Mutating a nanobody against a DUF5678 protein

The target is a DUF5678 domain-containing protein from the Parcubacteria group, possibly just one domain of it. Its site spans helices, strands and loops, mixing hydrophobic and charged side chains.

Target sequence: MSEKFIGKNIKLSLEFDRYLSKHPDTFKKIPKGACVVITVKGDDAFNRQSKILVDKTRTKTRKCIEARKEGSRWILQPSAV

Starting nanobody: QVQLVESGGGLVQAGDSLRLSCAASGRLFDIIALAWFRQAPGKEREFVAAISRDDDSPYYADSVRGRFTISKDNAKNTVNLRMNSLKSEDTAIYYCAAQTPGFSYDESGRPRNFYWGQGTQVTVSS

A model of the two together, with the target as the first chain:
């Protein structure tokens, strides 16, 4: 994994965590025990690595939610991973 | 859940070295990366270094590359940060962090992708 991926993934995960603290309605949409894939609109290389990382570490029966950053907003959607 | 305890901080002179340690305990098999962050007064917390659970490849912020070394000891469940050639700009609280692939719930019941230690102060005087 590239240094750029690791650093970006950590920073974005922290940013999403802060977002959830300020947005309880978004927090309620996340099923308990769900895995979360962090992605960024327009960064296909990052998004591929993020999905590979989560797929390697999750159980196969666990549903995942994609948390996609679009500018200053976060969009939650079902994930194929 | 994962607990992280940092140690090794202190007051040193510019040019000195320090070694920080982070002891990890709890449900460690979910961890995808261990990292160090730091926060200087009045600044946002910034990335310093990370090491992937799956391989030993270290990753560094540009400001510390060549001066800091991250390593892990899987037998002791620790991650270490050796800091050489310290500068006054390195003065900060250093936080150990553990990233998980899914949600974990902290003590307050909030979902989190990270576990954080309480931090250890590093002060570099000129």
């Amino acid at each position: 994994m590239s240094e750029k991926f690791i650093g970006k993934n950590i920073k974005l995960s922290l940013e999403f965590d802060r977002y959830l603290s300020k947005h309880p309605d978004t927090f309620k949409k996340i099923p308990k025990g769900a895995c979360v894939v962090i992605t960024v609109k327009g960064d296909d290389a990052f998004n591929r690595q993020s999905k590979i990382l989560v797929d390697k570490t999750r159980t196969k029966t666990r549903k995942c939610i994609e948390a996609r950053k679009e500018g200053s907003r976060w969009i939650l959607q079902p994930s194929a991973v | 859940q994962v607990q992280l305890v940092e140690s090794g901080g202190g007051l040193v002179q510019a040019g000195d070295s320090l070694r920080l340690s982070c002891a990890a305990s709890g449900r460690l098999f979910d961890i995808i990366a261990l990292a160090w962050f730091r926060q200087a007064p009045g600044k946002e917390r910034e990335f310093v270094a990370a090491i992937s659970r799956d391989d030993d490849s270290p990753y560094y912020a540009d400001s510390v590359r060549g001066r800091f070394t991250i390593s892990k000891d899987n037998a002791k469940n620790t991650v270490n940060l050796r800091m050489n050639s310290l500068k006054s700009e390195d003065t900060a609280i250093y936080y150990c962090a553990a990233q998980t692939p899914g949600f974990s719930y902290d003590e307050s019941g909030r979902p989190r992708n990270f576990y954080w230690g309480q931090g250890t102060q590093v002060t570099v005087s000129s």

Numbering runs sequentially along each chain, without an antibody scheme. All structures and binding outcomes here are computational estimates, and none has been measured. Mutations always belong to the binder, and each candidate is built from, and compared with, the working design, the best so far.

Q: Is Y59F+F103I+N113Y predicted to be a better, worse or equivalent binder?

A: Equivalent. In CDR2, Phe59 trades target Ile6 for Gly7. In CDR3, the smaller Ile103 loses target Leu20 and Ile30 but adds a backbone hydrogen bond to Val36, while Tyr113 gains packing on target Ser13 and Asp17. Gains and losses may cancel, and the starting design stays.

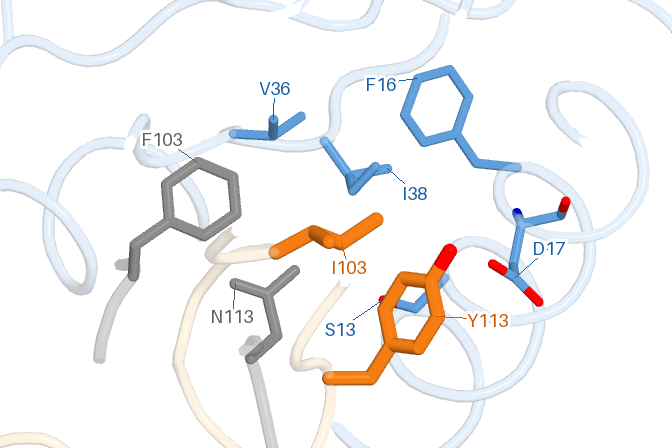
F103I and N113Y near target Phe16, Asp17 and Val36, with the old binder overlaid on the new pose (old side chains gray, new orange, target blue). Throughout, dashed lines are the polar contacts of just the one model drawn; some don't hold up in repeat predictions, and the text doesn't count them.

Q: How does A33I+N113P compare with the working design in predicted affinity?

A: It far outperforms it and takes its place. In CDR1, Ile33 reaches target Met1, where alanine had no steady contact. Pro113 rests on target Ser13 and Asp17, which asparagine only grazed. Binder Asp55 also gains a hydrogen bond to Met1's backbone. Added hydrophobic contact and a stiffer CDR3 may both contribute.

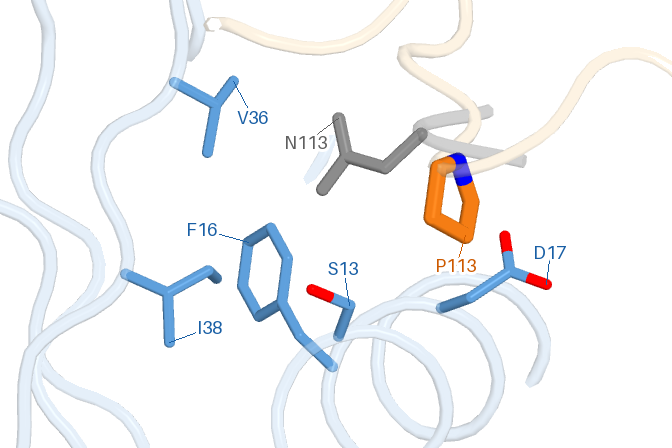
N113P beside target Ser13, Phe16 and Asp17.

Q: Suppose D55Y were introduced. What would happen to predicted binding?

A: Probably little change, so Asp55 stays. This CDR2 position exchanges its hydrogen bond to target Met1 for ring packing on the same residue, apparently an even trade.

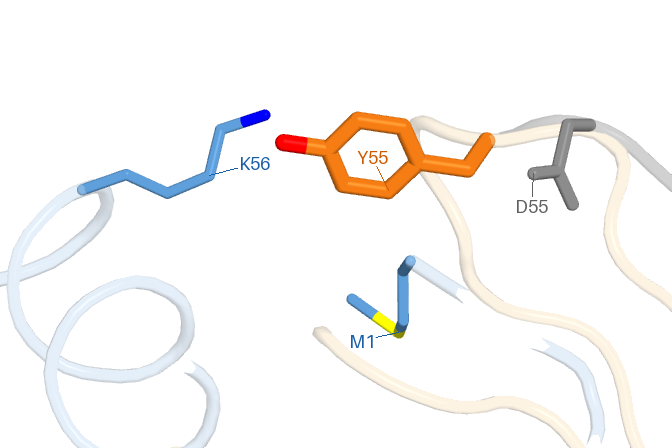
D55Y with target Met1 and Lys56.

Q: Is predicted binding increased, decreased or unchanged by Y105F+S108N+F114V?

A: Greatly decreased, and the candidate is dropped. In the working design's CDR3, Tyr105 lies against target Gly33 and Ala34 and hydrogen-bonds to the latter's backbone, Ser108 grazes target Phe27, and Phe114 covers target Ile10 and Leu14. Losing a hydroxyl or a large hydrophobic ring could matter, but the new complex cannot be placed reliably.

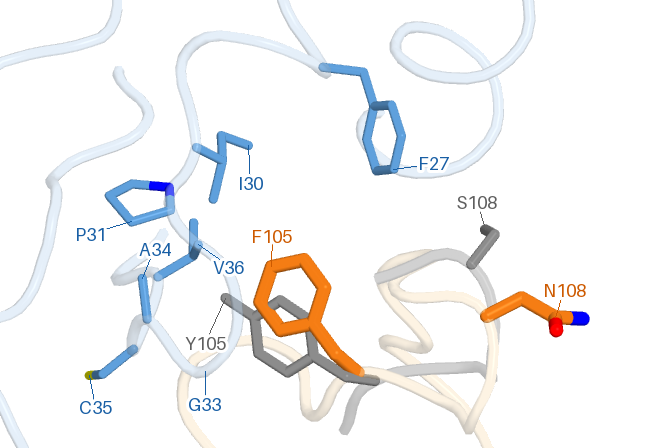
Y105F and S108N with target Phe27, Gly33 and Ala34.

Q: True or false: P58T is predicted to outperform the working design.

A: True, and it is carried forward. Proline at this CDR2 position only brushes target Glu3, and threonine only brushes Glu3 and Ile6, so contacts do not explain the gain. Removing proline may let the backbone settle more comfortably.

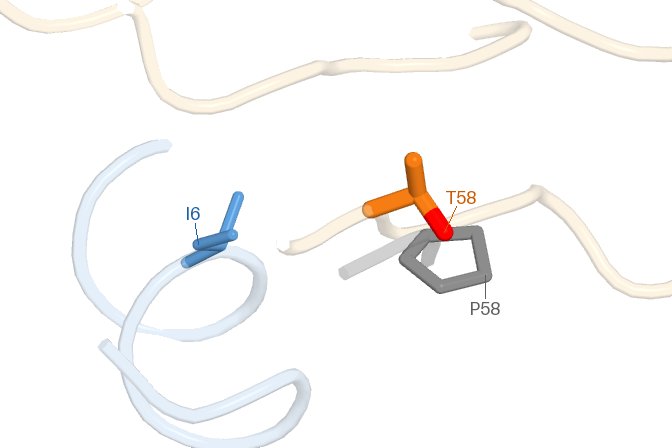
P58T near target Ile6.

Q: Does S52P+R110L improve or worsen predicted binding?

A: It worsens it, so neither is kept. Pro52 retains serine's contact with target Met1 and adds Ile6, while Leu110 meets target Phe27 as arginine did. Binder Ile32 loses target Leu53. Proline may distort CDR2, though the contacts offer no clear cause.

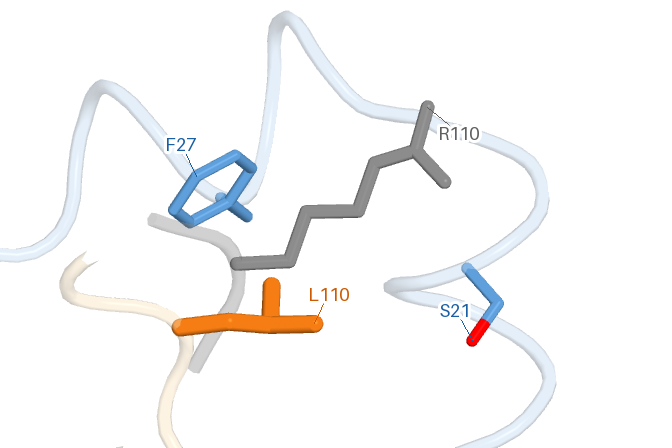
R110L with target Ser21 and Phe27.

Q: Evaluate P101A+S104G+R112T: a better, worse or equivalent binder in the model?

A: Worse, and it is set aside. Within CDR3, Ala101 keeps the backbone hydrogen bond to target Val36 but loses proline's packing on Val54 and Thr57. Position 104 has no steady contact either way. Thr112 reduces arginine's salt bridge with target Asp17 to a hydrogen bond, a plausible cost at an acidic site.

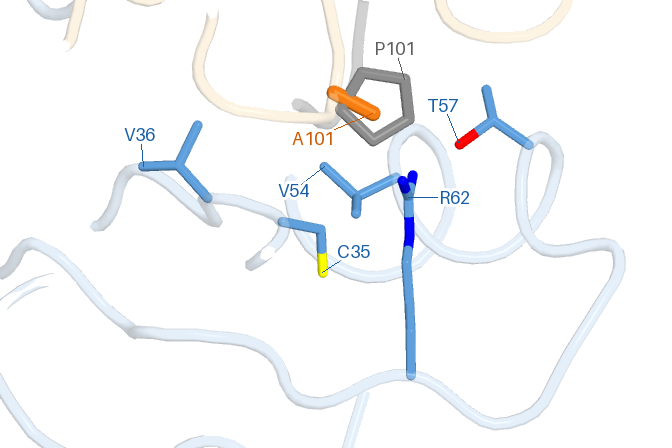
P101A near target Val36, Val54 and Thr57.

Q: How does the expected affinity of S57E+R112K compare with the working design's?

A: It matches closely, and the working design stands. Lys112 preserves the salt bridge to target Asp17, suggesting that either positive side chain serves. In CDR2, Glu57 gives up serine's hydrogen bond and packing with target Met1 at no evident net cost.

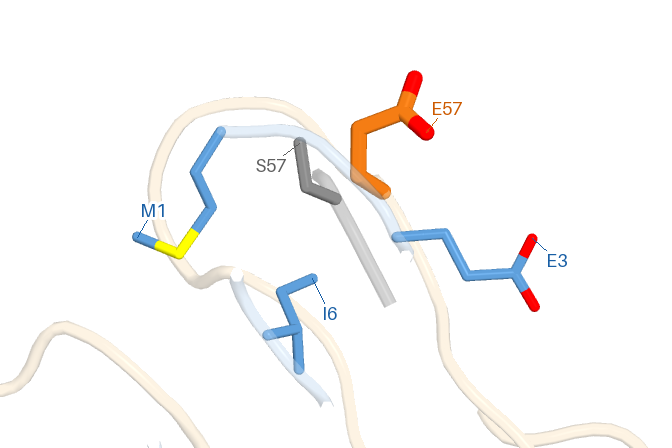
S57E near target Met1, Glu3 and Ile6.

Q: Suppose the binder carried S52T+F114N. What binding would be expected?

A: Much weaker binding, so both are discarded. No dependable complex emerges. Thr52 adds a branch where serine meets target Met1, and Asn114 puts a polar amide where phenylalanine covers target Ile10, Ser13 and Leu14. Both candidates lacking Phe114 lose a reliable pose, which implicates the ring without isolating it.

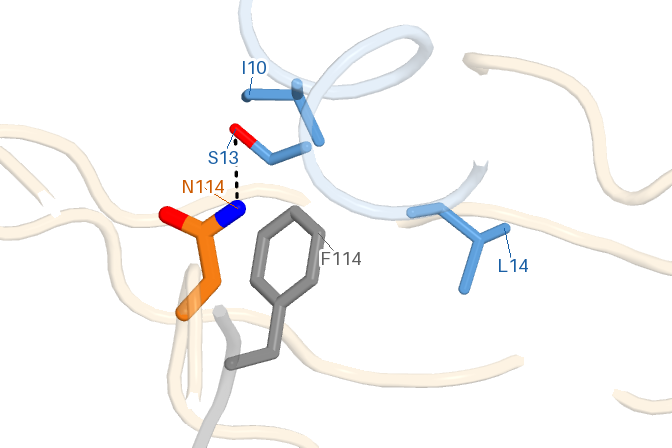
F114N with target Ile10, Ser13 and Leu14.

Q: Classify predicted binding with T100P+P101A+P111L as increased, decreased or unchanged.

A: Increased, and this becomes the working design. In CDR3, Leu111 leaves proline's partner, target Phe27, for Ile30 and Val36, hydrophobic neighbours that suit it. Ala101 keeps target Val54 but loses Thr57 and its backbone bond to Val36. Position 100 still has no steady contact, though proline may shape the loop. P101A also appeared in a weaker candidate, so its companions seem to matter.

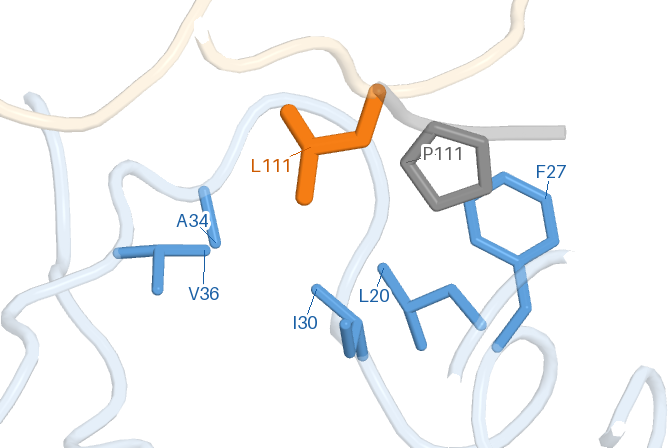
P111L among target Phe27, Ile30 and Val36.

Q: True or false: D54W+S57F+F103Q is expected to bind better than the working design.

A: False, it is expected to underperform and is dropped. In CDR2, Trp54 forfeits the salt bridge to target Lys56, and Phe57 swaps a hydrogen bond to target Met1 for packing. Of phenylalanine's target partners Ser13, Phe16, Val36 and Ile38, Gln103 keeps only Val36. A polar amide probably suits this largely hydrophobic patch poorly.

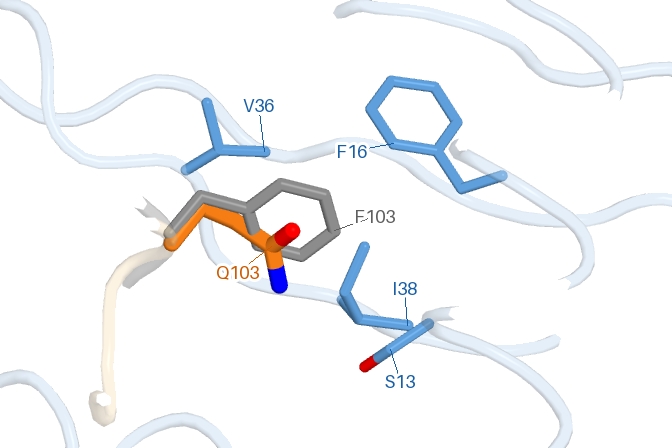
F103Q facing target Phe16, Val36 and Ile38.

Q: Does the model suggest that T58A+Y105R improves or worsens binding?

A: Neither; it looks neutral and is not adopted. Ala58 skims target Glu3 and Ile6 as threonine does. Arg105 replaces tyrosine's hydrogen bonds to the backbone of target Gly33 and Ala34 with one to Pro31, so this loop seems to accept different donors.

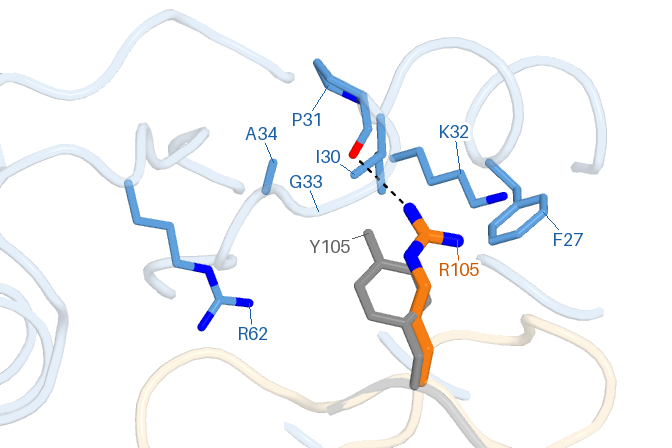
Y105R beside target Pro31, Gly33 and Ala34.

Q: Is S52R+S57I a better, worse or equivalent binder by prediction?

A: Far worse, and both serines stay. Arg52 still touches target Met1, but Ile57 cannot make serine's side-chain hydrogen bond and instead meets target Ile6. Binder Ile33 loses Met1 and Ile6, and binder Asp55 loses its bond to Met1. The added bulk may disrupt the fit around the target's N-terminus.

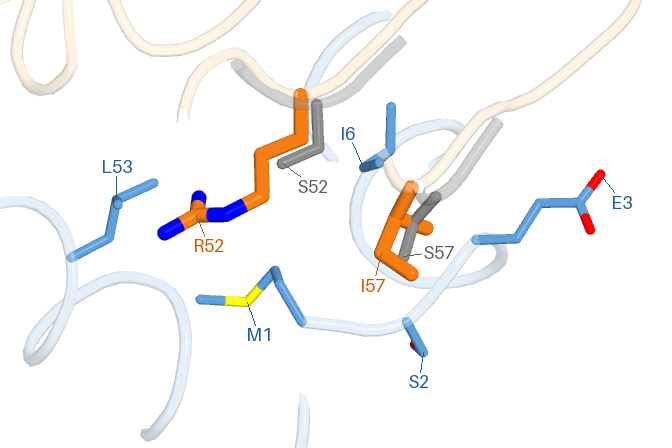
S52R and S57I near target Met1, Glu3 and Ile6.

Q: How does I33V+T58E compare with the working design in computed affinity?

A: About the same, so nothing changes. The shorter Val33 only grazes target Met1 and Ile6, which isoleucine sits against, and binder Gln99 loses its hydrogen bond to target Asn9. Glu58 scarcely reaches target Glu3. The contacts leave it unclear why these losses cost so little.

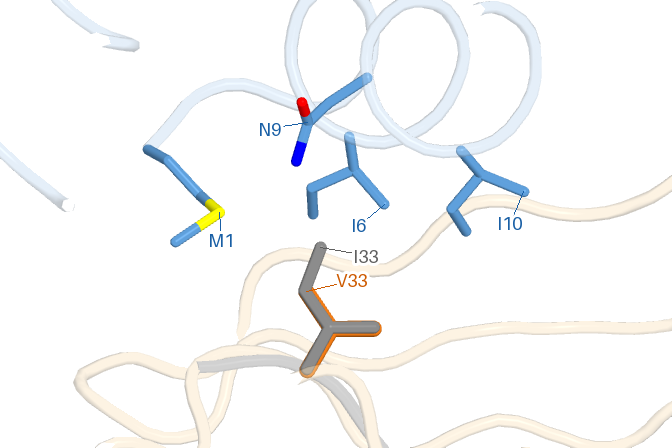
I33V with target Met1, Ile6 and Ile10.

Q: Suppose D54E+T58A+P113F were made. What would happen to modelled binding?

A: It would probably weaken, and the candidate is rejected. Glu54 keeps the salt bridge to target Lys56, and Ala58 remains peripheral. Phe113 retains target Asp17 but leaves Ser13 for Phe16 and Leu20. Binder Phe103 loses Phe16, and binder Tyr105 shifts its hydrogen bonding. The new ring may displace its CDR3 neighbours.

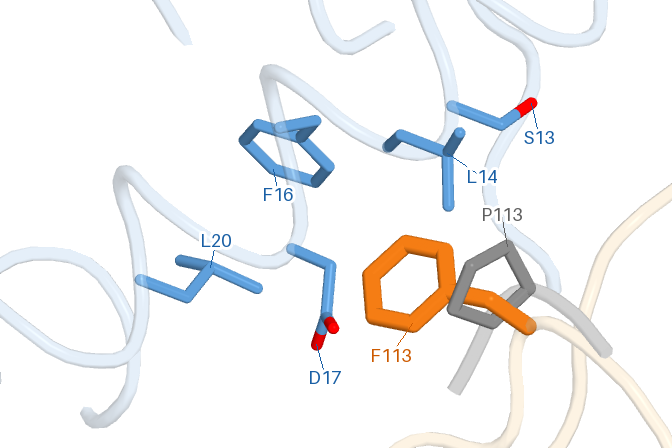
P113F against target Phe16, Asp17 and Leu20.

Q: Does G109I+R110K leave computed binding increased, decreased or unchanged?

A: Decreased, so neither is retained. Both CDR3 positions only brush target Phe27 beforehand; afterwards Ile109 skims Phe27 and Lys32, and Lys110 has no steady partner. Binder Tyr105 loses its hydrogen bonds to target Gly33 and Ala34, and binder Arg112 its salt bridge to Asp17. The loop may need glycine's flexibility.

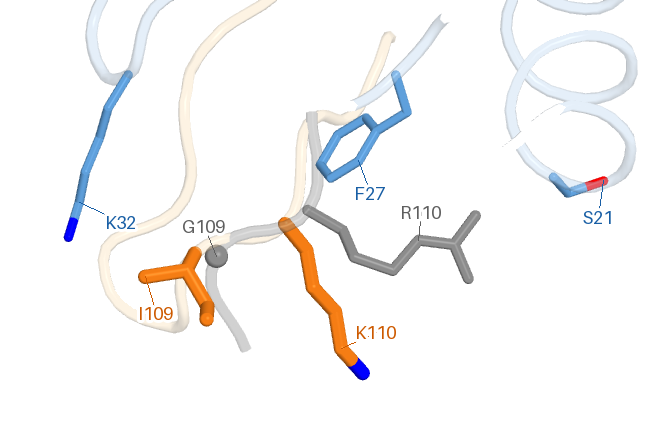
G109I and R110K near target Phe27 and Lys32.

The best design overall carries A33I+P58T+T100P+P101A+P111L+N113P. It has a confidently modelled interface and is predicted to bind far better than the starting nanobody.

Final sequence: QVQLVESGGGLVQAGDSLRLSCAASGRLFDIIILAWFRQAPGKEREFVAAISRDDDSTYYADSVRGRFTISKDNAKNTVNLRMNSLKSEDTAIYYCAAQPAGFSYDESGRLRPFYWGQGTQVTVSS

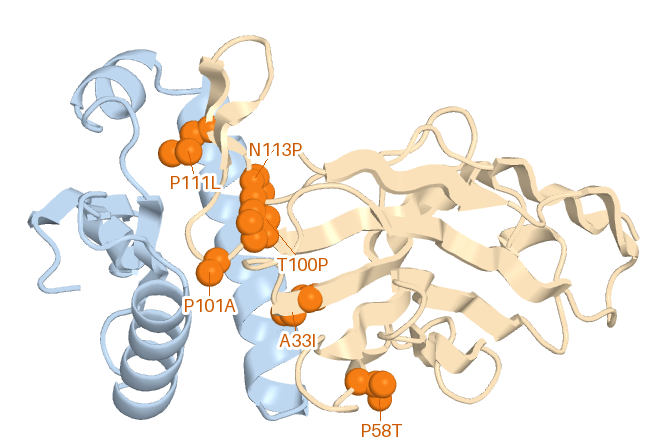
The final complex, with the target pale blue, the binder pale orange and side chains that differ from the start as orange spheres.

The predictions favor hydrophobic coverage of the target's helices and neighbouring strand. Binder Phe114 and framework Phe37 and Phe47 together cover target Ile10 and Leu14. Binder Phe103 and Leu111 share the patch formed by target Phe16, Ile30, Val36 and Ile38. An aliphatic residue at binder position 33 faces target Met1 and Ile6, and a compact proline at 113 sits over target Ser13 and Asp17.

Around these, the favored design pairs binder Asp54 with target Lys56, binder Arg65 with target Glu3, and a positive residue at 112 with target Asp17. Binder Gly102 and Tyr105 hydrogen-bond to the target's backbone, while position 58 appears to accept several residues other than proline.

The predictions discourage replacing binder Ser52 or Phe114, making 103 polar, removing the charge at 54 or 112, and adding bulk at 109. Each of those changes comes with other mutations, so the individual warnings remain inferences.